Mutations in a minibinder and their predicted effects on binding

The target was the Activator of Hsp90 ATPase homologue 1/2-like C-terminal domain-containing protein from the Terrabacteria group.

Target sequence: MEKQLIVTEEITIHASLEKVWEVLTLPKYVAQWDELPEDYPSEPMTEGSKVVWDLPNGEQSITTIIKAEKERELIIDLHGTGWKFKPEPGEVAYRYLLEPAGNHTKLVIEIGDFSLLDQGKDYYDASVDFAKESSNVIKALAENESK

Starting binder sequence: PKGRLYRIVAVVFLPAMHRIVDEFPGADPKFPEELKELHERYARRLRKIHEKAKNSKEFLREATKLYDEFADGLEKILRKYGLKRNFNRRKDRR

Folding the sequences together gives this model.
Amino acid sequence: MEKQLIVTEEITIHASLEKVWEVLTLPKYVAQWDELPEDYPSEPMTEGSKVVWDLPNGEQSITTIIKAEKERELIIDLHGTGWKFKPEPGEVAYRYLLEPAGNHTKLVIEIGDFSLLDQGKDYYDASVDFAKESSNVIKALAENESK
Amino acid sequence: PKGRLYRIVAVVFLPAMHRIVDEFPGADPKFPEELKELHERYARRLRKIHEKAKNSKEFLREATKLYDEFADGLEKILRKYGLKRNFNRRKDRR
């Protein structure tokens, strides 16, 4: 049995589903918890939106929004052009799940499954840090903008 | 900690030391020591480039220059111990 490498974070955000969704999809907010090219468009990110980085080793890191169900679920496929084995879209992804919690939002972040990758442990370790740090920024942005 | 881009660069730019060492289990015991020193030096330099860069484009440009230096250093260490490993290098810049 192969051990899955899925990062999971869960937080309650004292803000509406709508505000949390805005923080997850408006580039002005996304640039604060993730990274966007300086000239990235300002329009809300939607299905098909991509971010491409040319990496030092000649490979590219490509993220693509493959599902954007407003105020419910955002799925962002991760692909590296130098990966030895190419997973199907969505098999290695950042998943953001939103659920109502009264007038607040429960956000679940799942990242993986990195067991599908040759360097899976490295991606997993990096994603543990990313999930923890980004979730704190997402929460702060959503809660501050709601006041 | 830094953003996701820095972490992705670290994953593909500075491979985990134990994986490289494990490729050469019969190597001289000093090989892992030299590899660790190289890795630590370039990890520190990568962090400084990230801290100083004005934007992600500048970060990636400087990180690419650093990666070429790191790759050269790693090839020298491998050759010193009679080992070989192929490395991808950025073919062009954009």

All structures and binding outcomes here were computed, and confirming them would take experiments.

Trial 1. According to the prediction, the variant with R7W and R85L bound the target better than the starting design. In the binder's first helix, W7 lay against target A126, D129 and F130, as the arginine had, and its broad ring may have covered the alanine and phenylalanine better. Binder G3, R4 and Y6 also gained backbone hydrogen bonds to target D34 or E35. Loop position 85 made no lasting contact before or after, but neither mutation was tested alone. Both were carried forward.

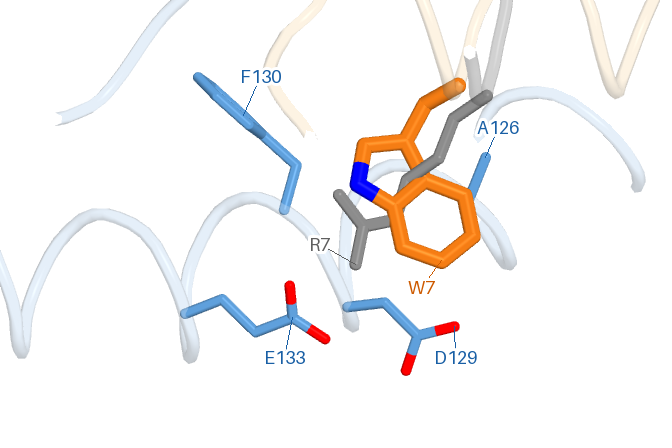
R7W beside target A126, D129, F130 and E133, with the old side chain in gray, the new one in orange and target residues in blue. Only one of the repeated predictions is pictured each time, with dashes for its possible hydrogen bonds; the text follows the consensus of the predictions, so the two can differ.

Trial 2. Once R90L and K91L were made, the modelled interaction stayed about as strong as in the best design so far. In the binder's fourth helix, R90 had touched target N57, whereas K91 and both new leucines had no stable partner. That contact seemed dispensable, and the mutations were not kept.

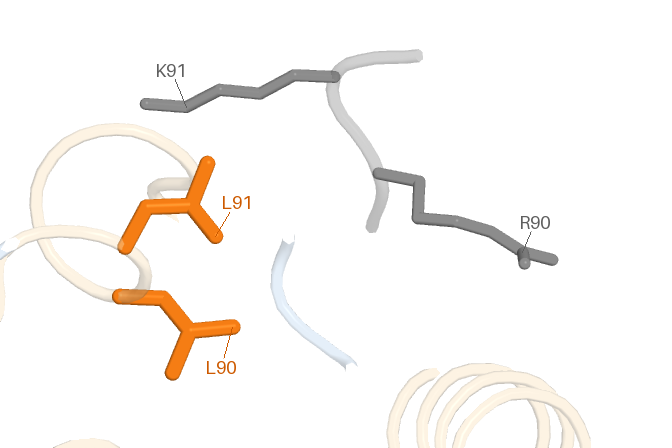
R90L and K91L, with the old binder laid onto the new pose and no target residue near enough to draw.

Trial 3. The predicted effect of V11A with K91R was weaker binding. In the first helix, V11 had rested against target D122 and Y123, but the shorter alanine reached only Y123. Binder position 91 stayed out of the interface. Lost packing was a plausible cause, although the two mutations were not separated.

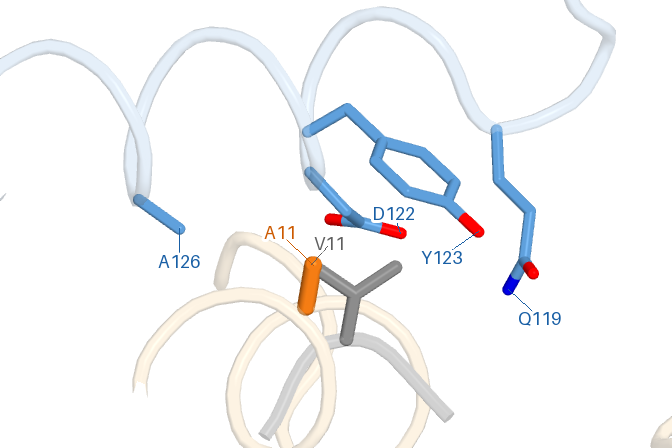
V11A with target Q119, D122, Y123 and A126.

Trial 4. V11L was expected to leave binding essentially unchanged. Leucine kept the valine's contacts with target D122 and Y123, while binder V12 picked up target L55 and binder L14 met target D122. The site apparently had room for a larger aliphatic side chain without rewarding it, and valine stayed.

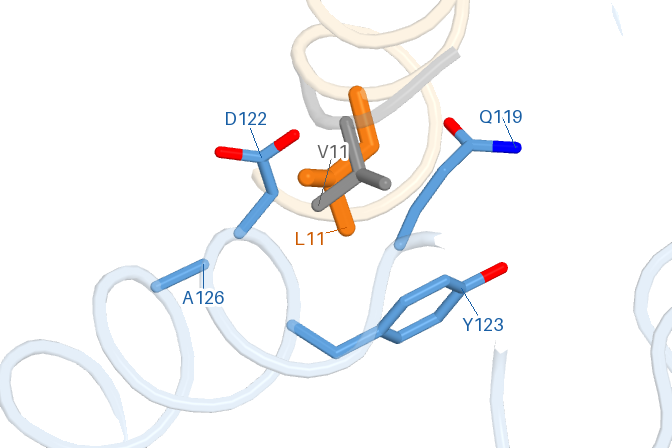
V11L with target Q119, D122, Y123 and A126.

Trial 5. A63E came out of the prediction as a heavy loss for binding. In the third helix, alanine and glutamate alike only grazed target P56, yet binder V9, V12 and N55 lost their respective contacts with target P56, N57 and E38. A larger, charged side chain may have fitted poorly here and disturbed the surrounding packing.

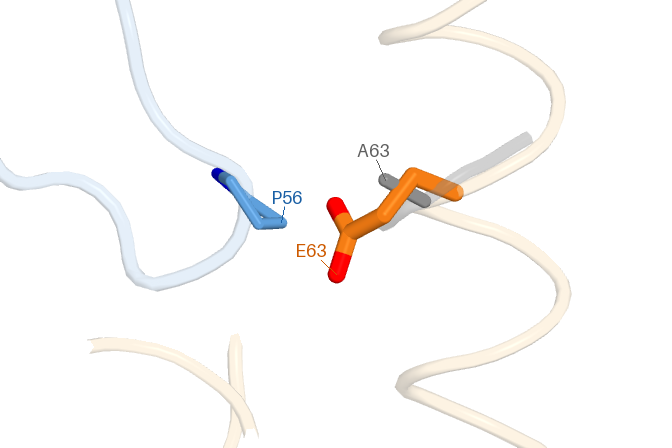
A63E beside target P56.

Trial 6. Carrying G3K, the binder formed a computed interaction that roughly matched that of the best design so far. In the loop before the first helix, G3 had made a backbone hydrogen bond to target E35. Lysine instead bonded to the backbone of target A31 and lay along Q32 through E35. Binder R4 lost its backbone bond to target D34, and binder I8 traded target S61 for Y123. Gains and losses seemed to cancel, and glycine remained.

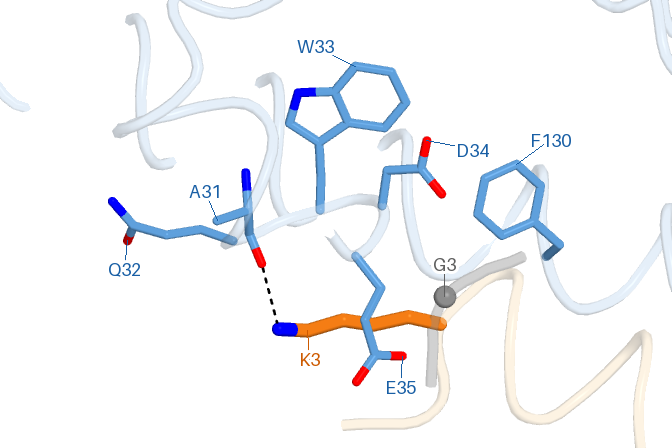
G3K with target A31, Q32, W33, D34, E35 and F130.

Trial 7. According to the prediction, the variant with R4D and L60S bound far worse than the best design so far. In the first helix, R4 had formed a salt bridge with target D34 and leaned on Y94 and F130. In the third, L60 had covered target W53. The variant could not be placed reliably, so its contacts were unknown. Repulsion between aspartates, loss of hydrophobic cover on the tryptophan, or both could have been responsible.

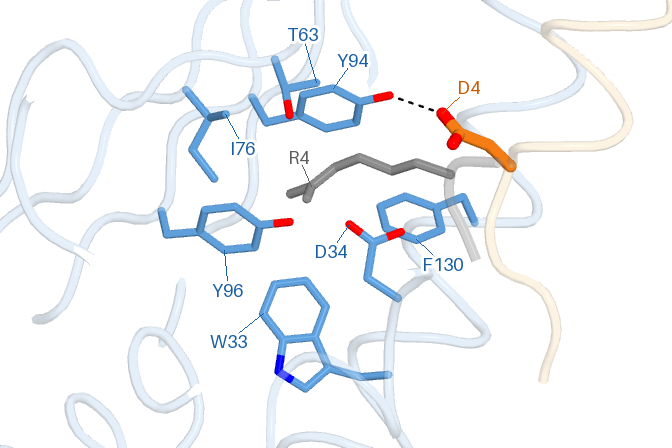
R4D with target residues including W33, D34, Y94, Y96 and F130.

Trial 8. Once L5F and T64Y were made, predicted binding held about level, although the binder shifted on the target. In the first helix, L5 had touched target E35 and W53, whereas phenylalanine met W53, L55 and S61. Third-helix position 64 stayed on target P56. Binder G3 and Y6 lost their backbone bonds to target E35, perhaps offsetting the new hydrophobic packing. Neither mutation was kept.

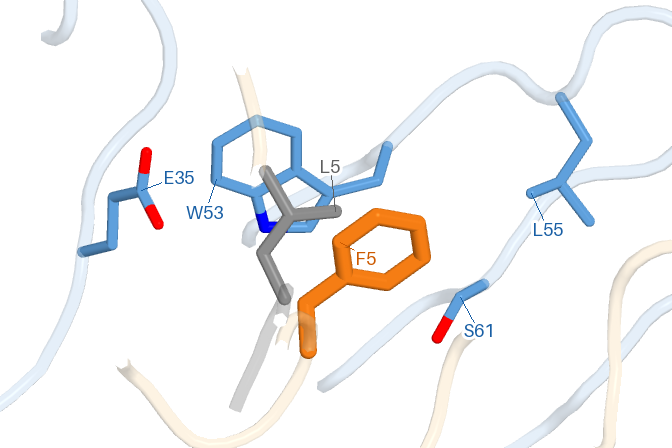
L5F with target E35, W53, L55 and S61.

Trial 9. The computed effect of K2Y was that binding weakened. In the binder's opening loop, lysine had brushed target E35, F130 and E133, while tyrosine brushed only E133. Binder G3 also lost its backbone bond to target E35. A positive charge probably suited these glutamates better than a neutral ring did, even without close contact.

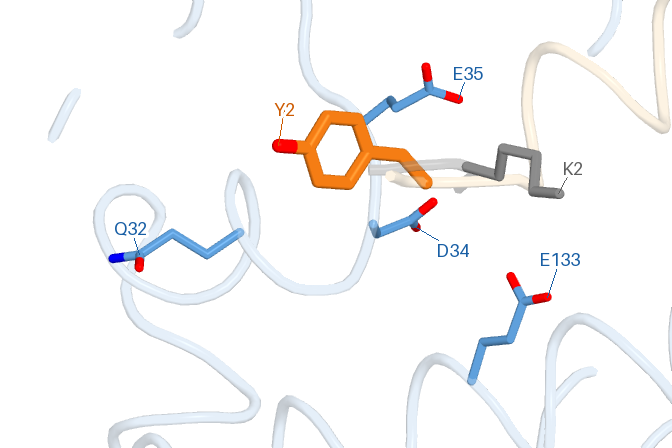
K2Y with target Q32, D34, E35 and E133.

Trial 10. V11T together with L60F was expected to weaken binding greatly. Threonine, similar to valine in shape but polar, kept target Y123 and lost D122, while the bulkier F60 still met target W53. The binder moved, and its G3, R4 and Y6 lost their backbone bonds to target D34 and E35. Either the added polarity or the added bulk could have caused this.

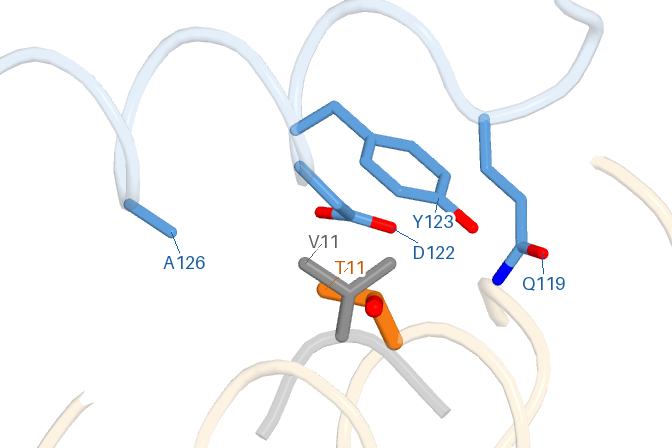
V11T with target Q119, D122, Y123 and A126.

Trial 11. V12L was a predicted winner for binding the target. From the first helix, valine had reached only target N57, whereas leucine spanned L55, P56 and N57. The longer hydrophobic side chain probably fitted this stretch more fully. Binder K2 also gained a salt bridge with target E133. V12L joined R7W and R85L in the best design so far.

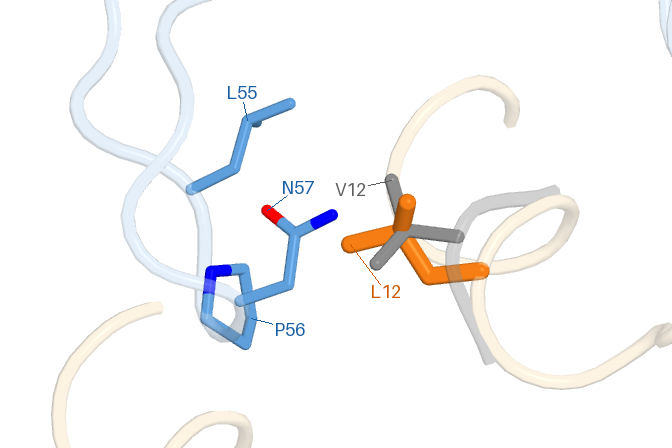
V12L with target L55, P56 and N57.

Trial 12. Carrying Y6E, the binder formed a modelled interaction far weaker than that of the best design so far. In the first helix, Y6 had made a backbone hydrogen bond to target E35, which the new glutamate scarcely touched. The binder shifted, losing the bond from its G3 to target E35 and the contact of its R4 with target W33. A negative charge beside this acidic target loop was plausibly repelled.

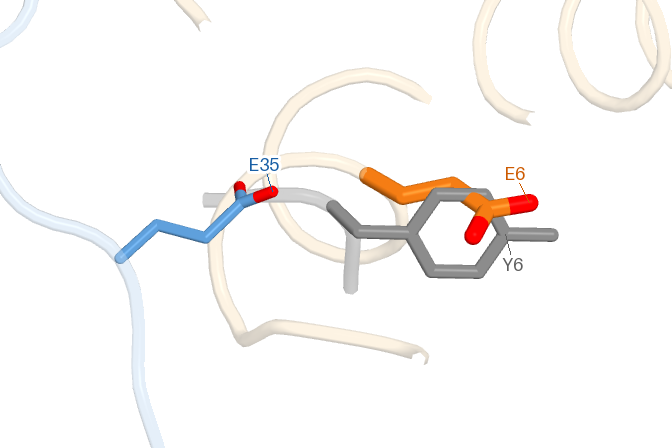
Y6E beside target E35.

Trial 13. According to the prediction, the A63Y variant bound far worse than the best design so far. Tyrosine pressed against target P56, which alanine had hardly reached, but the binder was displaced. Despite new contacts elsewhere, its K2, R4 and L5 parted from target E133, W33 and E35, respectively. Since glutamate had also fared badly here, size seemed the common problem.

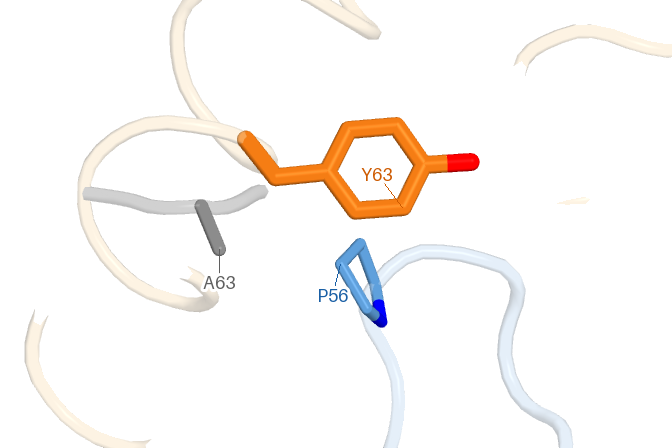
A63Y beside target P56.

Trial 14. Once K2Y was made again, now alongside V12L, the computed interaction was severely undermined. The lysine's salt bridge with target E133 disappeared, and the binder repositioned, placing tyrosine among target residues including V30, M45, V51 and I76. Binder P1, G3 and R4 all lost contacts. Extensive packing by one residue apparently could not repay the loss of the charge pair and the earlier arrangement.

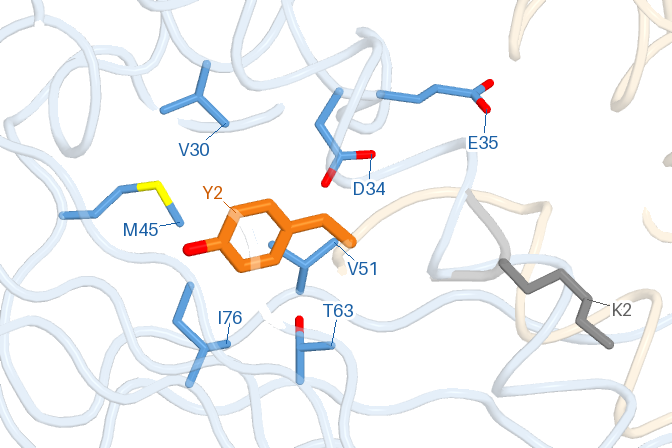
K2Y with target V30, D34, E35, M45, V51, T63 and I76, the old binder laid onto the new pose.

Trial 15. The predicted effect of P15Q was stronger binding. In the first helix, proline had only skimmed target Q119 and D122, whereas glutamine hydrogen-bonded to the Q119 backbone and rested on D122. Binder H18 and D22 gained hydrogen bonds to target D122 and Q119, respectively, while binder V11 let go of Q119. Both the new amide and the removal of a helix-straining proline may have helped. P15Q was carried forward.

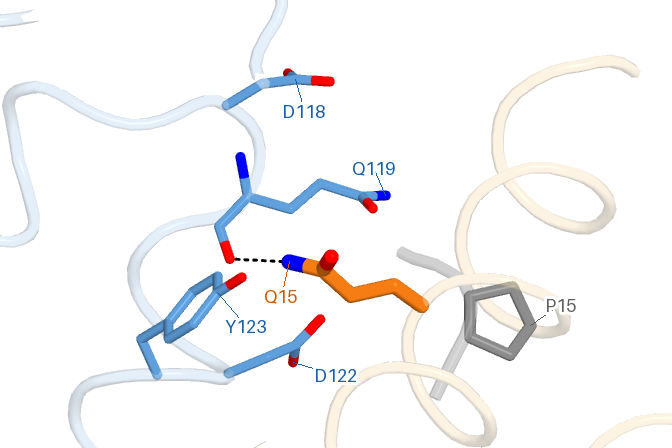
P15Q with target D118, Q119, D122 and Y123.

Trial 16. Y6K with Q15F was expected to weaken binding. Binder position 6 exchanged its backbone bond to target E35 for a salt bridge with target E133, which binder K2 lost. Phenylalanine lay on target D118 and Q119, but its ring could not replace the glutamine's hydrogen bond. The lost polar bonds may have mattered, though neither mutation could be singled out.

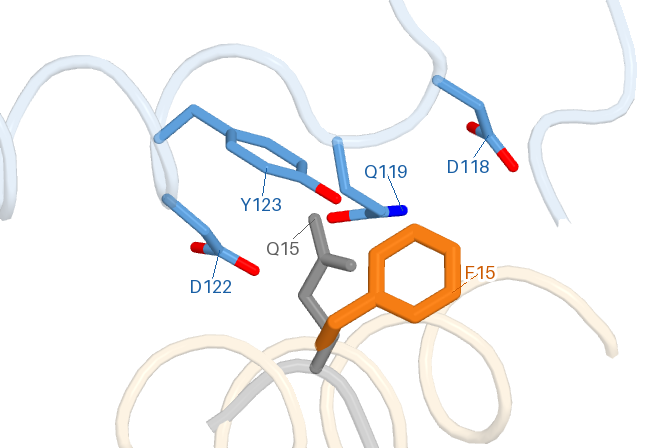
Q15F with target D118, Q119, D122 and Y123.

Trial 17. R47E was, by prediction, about neutral for binding. Neither side chain at this second-helix position engaged the target consistently, which probably explained why charge reversal was tolerated. Binder K2 lost its salt bridge with target E133, while binder L5 gained a backbone bond to target E35. Arginine was retained.

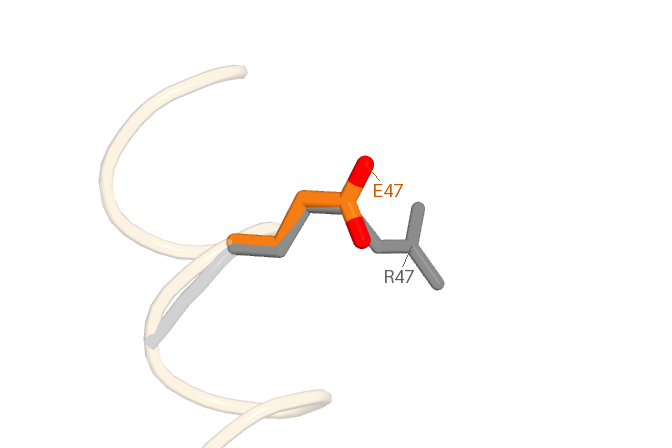
R47E, with no target residue near enough to draw.

Trial 18. Carrying R94Q, the binder formed a modelled interaction about equal to that of the best design so far. This last residue of the chain had no persistent target contact as arginine or glutamine, so its charge seemed unimportant. The mutation was not kept.

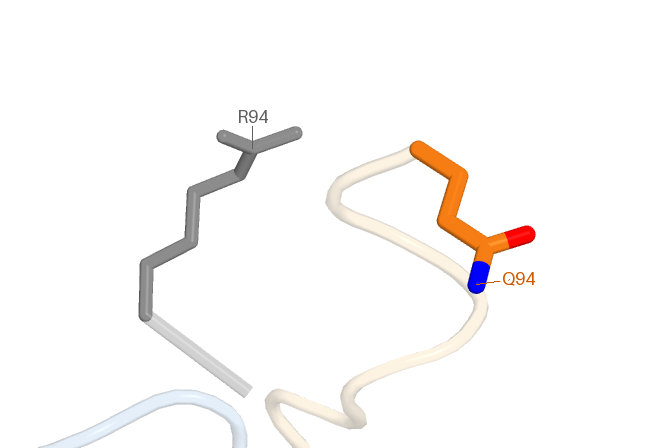
R94Q, with the old binder laid onto the new pose and no target residue near enough to draw.

The best design overall came from trial 15 and carried R7W, V12L, P15Q and R85L. It was predicted to bind far better than the start, with a confidently modelled interface.

Final binder sequence: PKGRLYWIVAVLFLQAMHRIVDEFPGADPKFPEELKELHERYARRLRKIHEKAKNSKEFLREATKLYDEFADGLEKILRKYGLKLNFNRRKDRR

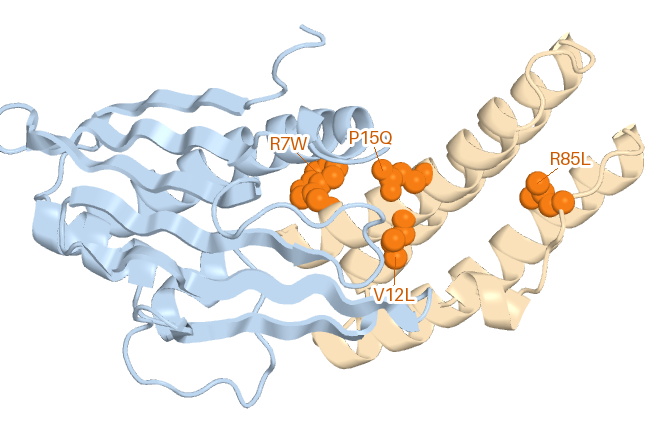
The final complex, with the target in pale blue, the binder in pale orange and side chains that differ from the start as orange spheres.

The predictions favored an interface carried mainly by the binder's first helix and the loop before it. Positive side chains suited that end, where binder K2 paired with target E133, and binder R4 paired with target D34 amid aromatic residues. Backbone hydrogen bonds to target D34 and E35 accompanied these pairs. Tyrosine at binder position 2 and glutamate at 6 were disfavored.

Further along, the favored side chains were hydrophobic: tryptophan at binder position 7 against target A126 and F130 (introduced together with R85L), valine or leucine at 11 against target Y123, and leucine at 12 against target P56 and N57. Binder L5, I8 and V9 covered target W53, L55 and P56. Near target Q119 and D122 the preference turned polar, with glutamine at binder position 15 supported by binder H18 and D22.

The third helix completed the interface, with binder S56 and L60 on target W53 and binder T64 and Y67 on target P56. Binder position 63 did best as a small alanine, making glutamate and tyrosine choices to avoid. The predictions also went against paired mutations that made position 11 smaller or polar, reversed the charge at 4, or replaced L60, while changes at binder positions 47, 90, 91 and 94 offered no computed gain.